# Designing a minibinder against Culex salivary short D7 protein 4

Target, salivary short D7 protein 4 from Culex: MQYLSIVFMSLFAIDLTSANGVAVSKIDEIFVGMCEKNIKPKVPAQLCQIRKLLIDVATAETKAFGDCILKEFGYFDSNGKIDKSALAKDYSEQGFIGKDAELSSMIDDCEREFGTGINSVNYLLCITMEKDFAGVLNSRKKKEGKWLPENPVCK

Starting binder: MKPSERYALWRAAVEEAAKELGIEIDEALDEMTDLWLTTGDGPNNYPESLPGAVEAVKERLRAALA

A model of the two together, with the target as the first chain:
């Protein structure tokens, strides 16, 4: 039975990721070095959720983080709106071509849901749920070096 | 379904699947978020019913924690 065999072998692989007795989330590698400066120490309990993009509530701190993320990816224009052309260009540069119409529609739907008060936390929810975005992140990670946490305290 | 509603459903499914499998909720959320952002298997890829989403999450958690 495939799952039973895989379950046993994968448990041994998981042990290798906790070398210091504290597991470091793979997601931390993507975001911490870029944008974490604006959330210490004012959001200590939520730091690990933010590092995993589990941002349920837009606060001054989580919006500052989201603004930084979208700016560093080049997706924000100077007015705090998504630059659809820049988003589509990044996808294409990372090997996901032909996505322009889908991405434009996704952003339009996002703006329709959240209205004129839309913020970076709202945009991040929509963008991270786009099915190819994980591939874009992985491609950028390979090209741009590591985005390691300054302080790897999250499990 | 709206993005916020899809996320809420996925979140609820992860919590319920963790409960049914006897896994800590934080560990299950950690694993499912890693899956989402490393492979693209996120909230949009799950059934739009809670029971269906729970079963789909359980399959992924069994595979990931095997």

All structures and effects on binding described here come from computational prediction, with no laboratory measurement behind them.

## Round 1

Per the model, R6K, D30Y, T38V and A66T together move binding sharply downward from the starting design, the first incumbent. In that binder, R6 lies against target M129, D30 forms a salt bridge with target K52, and T38 hydrogen-bonds through its backbone to target N138; A66 has no stable partner. The variant cannot be placed reliably. Losing the charge of D30 is a plausible cause, though no change is isolated.

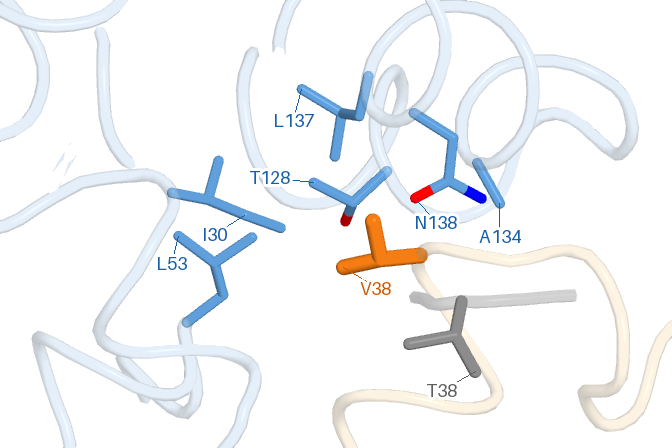
T38V overlaid on the earlier pose near target T128, L137 and N138, with the old side chain gray, the new one orange and target residues blue. Each close-up shows one of several predicted models, with close polar atoms joined by dashes; the text counts only contacts that most of the models share.

## Round 2

The S4H, A66Y variant is predicted to bind far worse and is dropped. Binder S4, early in helix 1, hydrogen-bonds to target E113 through both backbone and side chain, while A66 sits at the tail. The new docking is uncertain, but histidine may be too bulky to reproduce serine's close grip.

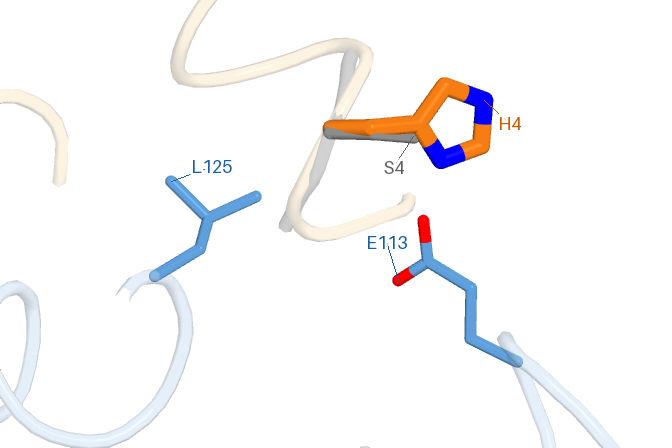
S4H overlaid on the earlier pose, with target E113 and L125.

## Round 3

According to the structural model, Y7D with T38P greatly decreases binding, leaving no trustworthy arrangement. Binder Y7 covers target L54 and L125 and hydrogen-bonds to D56. Aspartate would remove that cover and bring a negative charge near D56, while proline could distort helix 2. Either might be responsible.

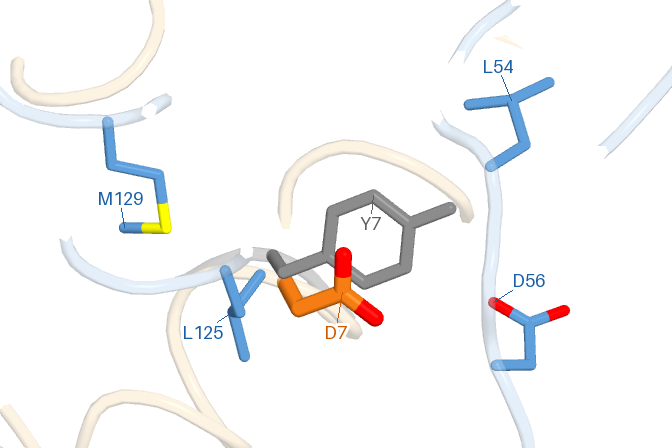
Y7D overlaid on the earlier pose, with target L54, D56 and L125.

## Round 4

With T33A, the binder likely ranks far above the incumbent, and it takes over. In helix 2, T33 touches target K52, whereas A33 reaches both K52 and L54. The binder shifts: its W10 meets target L54 and its D26 hydrogen-bonds to Q49, although its P3 loses E113 and C126. Removing threonine's branch appears to let the helix settle against this hydrophobic patch, and alanine also favors helices.

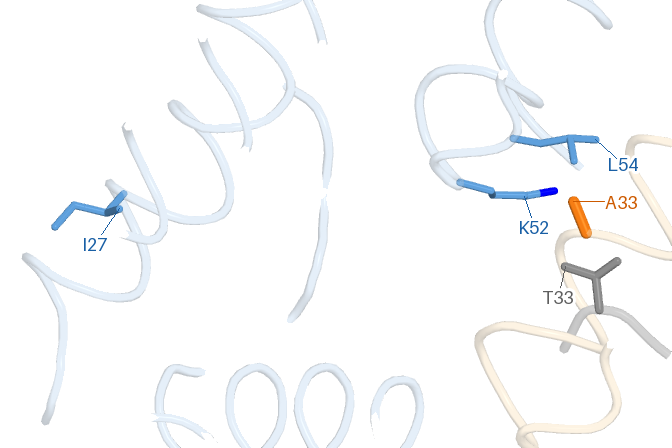
T33A, with target I27, K52 and L54.

## Round 5

After S4A, D26K, E27H and L29M, modelled binding falls steeply and the docking becomes unreliable. In the incumbent, S4 bonds to target E113, D26 bonds to Q49, L29 rests on Q49 and L54, and E27 only grazes A45. Removing the serine hydroxyl and reversing the charge at 26 could disturb anchors on both helices.

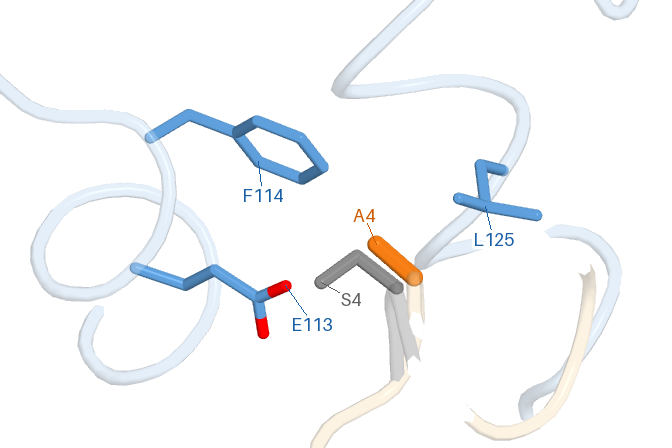
S4A, with target E113, F114 and L125.

## Round 6

The D30M variant is dropped, with far weaker predicted binding. Methionine cannot replace the salt bridge from binder D30 to target K52, and the model finds no convincing placement. Because this change stands alone, it is good evidence that the acid matters, consistent with round 1.

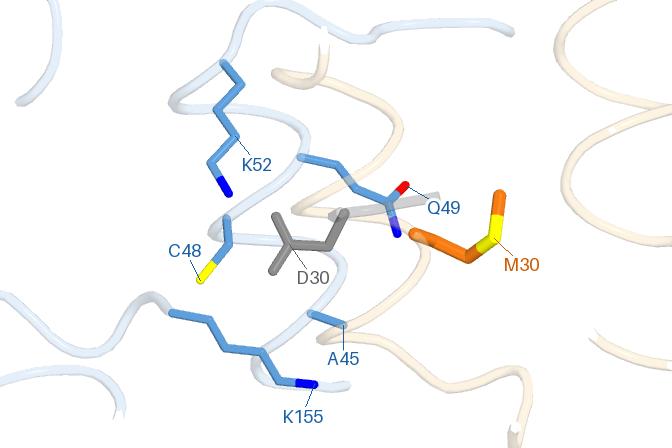
D30M overlaid on the earlier pose, with target Q49, K52 and K155.

## Round 7

According to the model, S4Y with Y7F decreases binding. Binder Y4 leans on target L125 but gives up serine's bonds to E113. F7 keeps L54 and L125 and adds D56 and M129. Elsewhere, binder K2 gains a salt bridge to E113, while W36 loses its bond to the target T128 backbone. The added contacts seemingly fail to repay the lost hydrogen bonds.

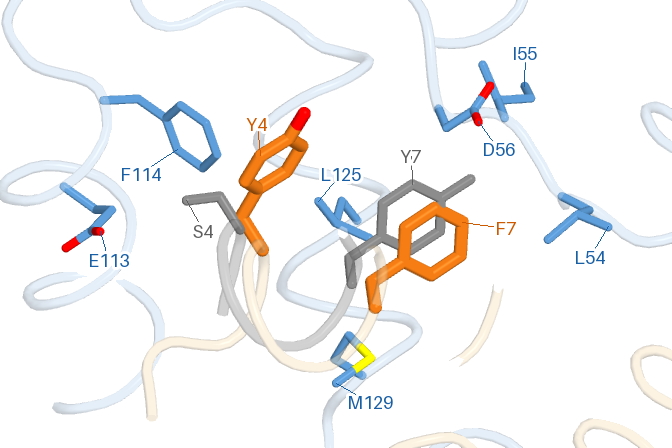
Y7F and S4Y, with target L54, E113, L125 and M129.

## Round 8

With K2R, S4T, A33L and W36Y, the binder is expected to rank far below the incumbent, and its position is unresolved. Binder K2 and S4 originally meet target E113. Leucine adds bulk where alanine fits against K52 and L54, and tyrosine may not reproduce how W36 covers target T128 and M129 while bonding to the T128 backbone. The blame cannot be divided.

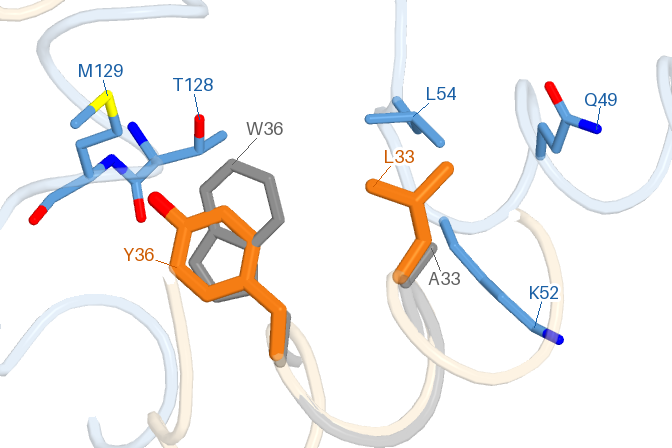
W36Y and A33L overlaid on the earlier pose, with target K52, L54, T128 and M129.

## Round 9

Per the model, K2Y, Y7K, D26Q and A33Y move binding downward. Binder Y2 stays against target E113, and K7 forms a salt bridge with D56 but leaves L54. Q26 loses Q49, and Y33 keeps L54 but loses K52. The binder shifts, pulling its W10 off L54. An attractive new charge pair evidently does not guarantee a better interface.

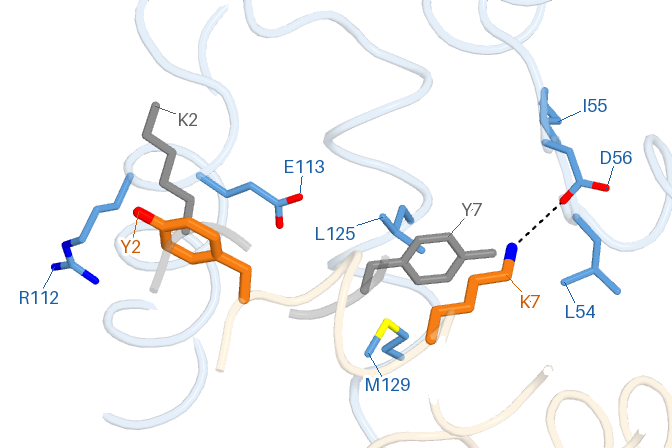
Y7K and K2Y, with target L54, D56, E113 and L125.

## Round 10

The Y7W, R11A, D26Y, E27K variant has much poorer computed binding and is discarded. It enlarges the ring lying on target L54 and L125, removes binder R11's salt bridge to D56, and replaces both acids near target Q49 and A45. No dependable structure emerges, so the lost polar contacts are only suspects.

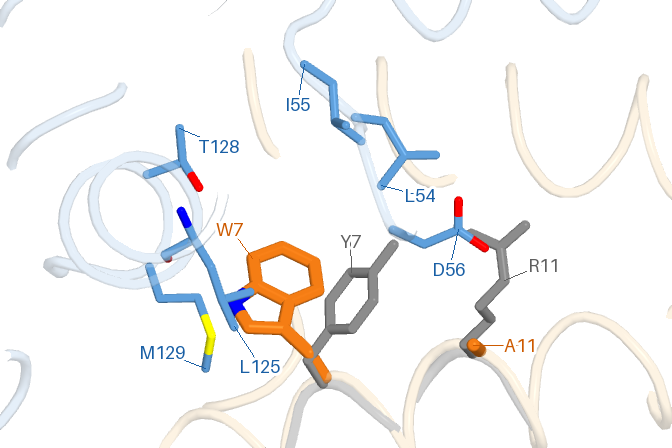
Y7W and R11A overlaid on the earlier pose, with target L54, D56 and L125.

## Round 11

The structural model indicates that K2R with R11Q greatly decreases binding, without settling on a placement. Arginine preserves the positive charge beside target E113, but neutral glutamine cannot maintain binder R11's salt bridge to D56. That loss, shared with round 10, is the likelier explanation.

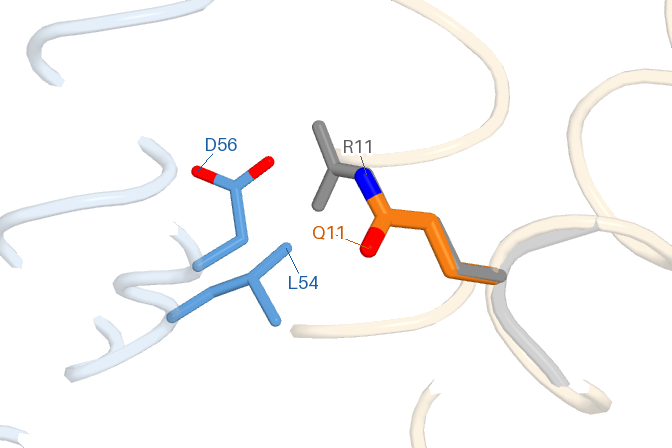
R11Q overlaid on the earlier pose, with target L54 and D56.

## Round 12

With E27M and L37H, the binder's predicted rank is far below the incumbent's. Binder position 27 goes from slight contact with target A45 to nothing steady. L37 lies along target K52 and makes a backbone bond to N138, whereas H37 engages K26 and I27 instead. The original leucine contacts may be the more valuable ones.

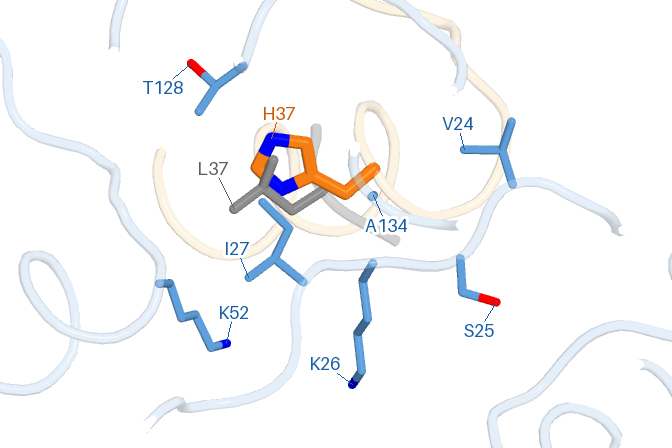
L37H, with target K26, I27 and K52.

## Round 13

Modelled binding moves downward after Y7W and T38V. Binder W7 retains target L54 and L125, adds T128 and M129, and hydrogen-bonds to T128 and the L125 backbone. However, the binder shifts, and V38 merely brushes target N138, where T38 had a backbone bond. Richer contacts at one site may come at the expense of the overall fit.

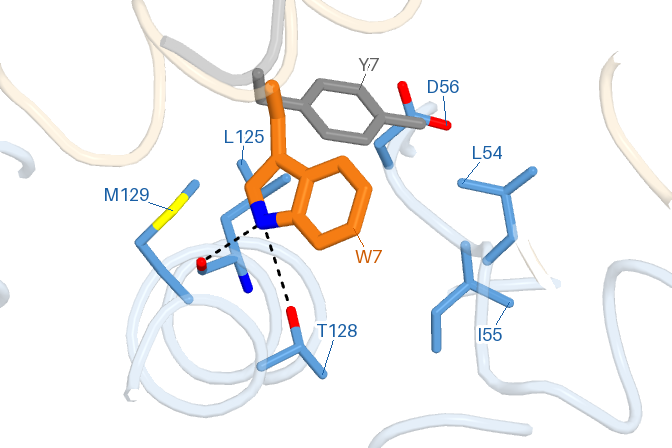
Y7W, with target L54, L125, T128 and M129.

## Round 14

The P3T, R11K, E20Q, N44A variant is predicted to bind better and becomes the incumbent. Binder P3 touches only target M129; T3 adds L125, C126 and a backbone hydrogen bond to E113. Unlike proline, threonine has a backbone NH to donate, which may explain the gain, though it is not tested alone. K11 preserves the salt bridge to target D56, A44 gives up a bond to the M129 backbone, and position 20 stays off the interface.

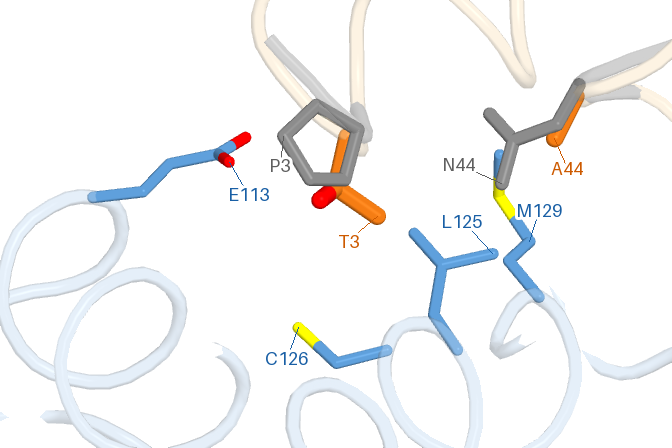
P3T and N44A, with target E113, L125, C126 and M129.

## Round 15

According to the model, K2E with D34S leaves binding essentially unaffected, so the incumbent stays. Binder E2 puts a like charge beside target E113, although T3 gains another bond to that residue. S34 trades a salt bridge with target K52 for a hydrogen bond to the I27 backbone. These positions may be tolerant, or the effects may cancel.

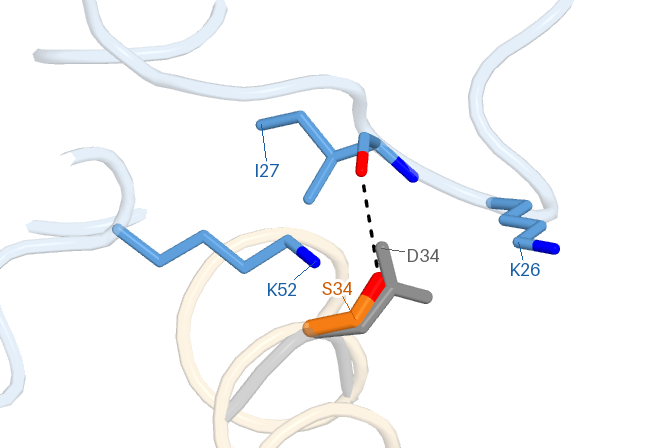
D34S, with the old binder overlaid on the new pose beside target K26, I27 and K52.

## Round 16

With T3D, the binder likely ranks below the incumbent. Binder D3 keeps the backbone bond to target E113 but loses L125 and brings a carboxylate close to E113's own. Repulsion and reduced hydrophobic contact probably both contribute.

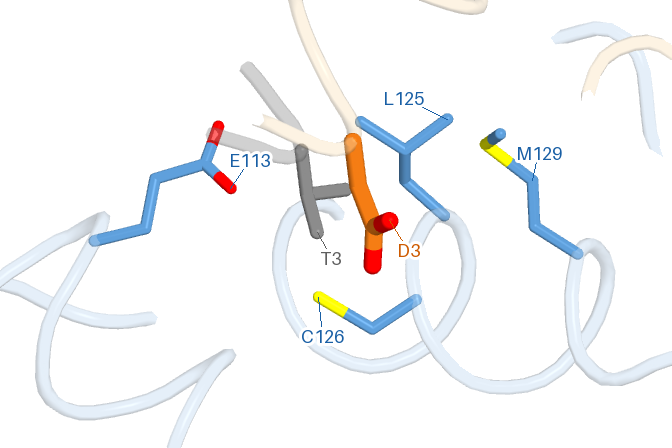
T3D, with target E113, L125, C126 and M129.

## Round 17

Per the model, K19R and V57A move binding upward, and both are kept. Neither binder position, in helices 1 and 3 respectively, touches the target steadily before or after, and binder L29 loses contact with target L54. The contacts do not explain the gain.

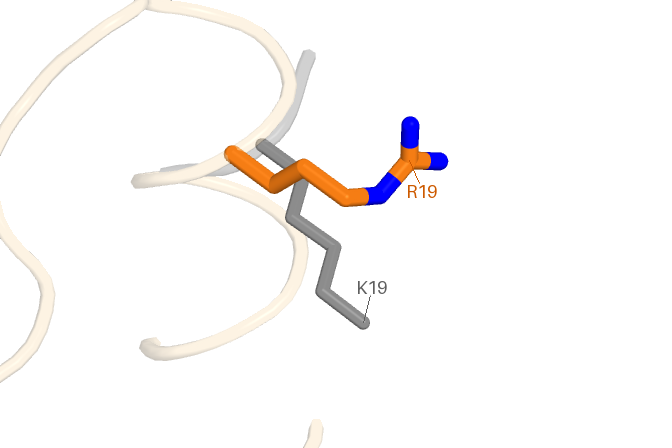
K19R, with no target residue near enough to be drawn.

## The final design and what the target favors

The best design comes from round 17. It carries P3T, R11K, K19R, E20Q, T33A, N44A and V57A, and is predicted to bind far better than the start, with a confidently modelled interface.

Final binder: MKTSERYALWKAAVEEAARQLGIEIDEALDEMADLWLTTGDGPANYPESLPGAVEAAKERLRAALA

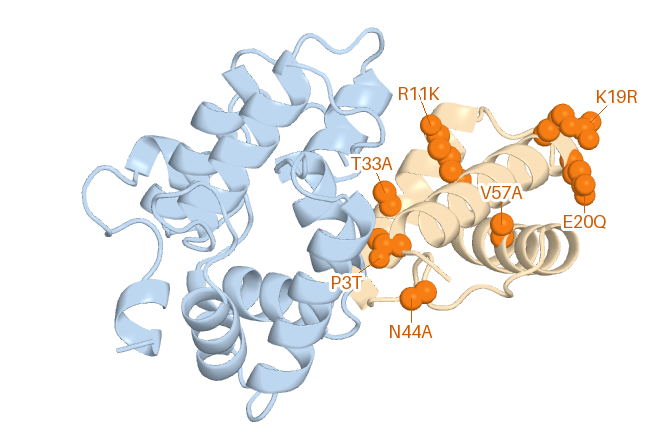
The final complex, with the target pale blue, the binder pale orange and side chains that differ from the start as orange spheres.

The predictions favor hydrophobic cover over target L54, L125 and M129, bordered by polar anchors. On binder helix 1, T3 and S4 supply compact, neutral hydrogen-bonding partners for target E113, Y7 spans L54 and L125, W10 rests on L54, and lysine or arginine at 11 pairs with D56.

On binder helix 2, they favor an acid at 30 for target K52 and a small alanine at 33 against K52 and L54. D26 holds target Q49, W36 covers T128 and M129, L37 lies along K52 and L53, and the T38 backbone bonds to N138.

Single changes argue against an acid at binder position 3, methionine at 30 and threonine at 33. Combined changes suggest, less firmly, avoiding bulk at 4 and 33, a neutral residue at 11, and replacement of Y7, D26, W36, L37 or T38. Extra local contacts do not raise predicted binding in these rounds when established anchors are lost along the way.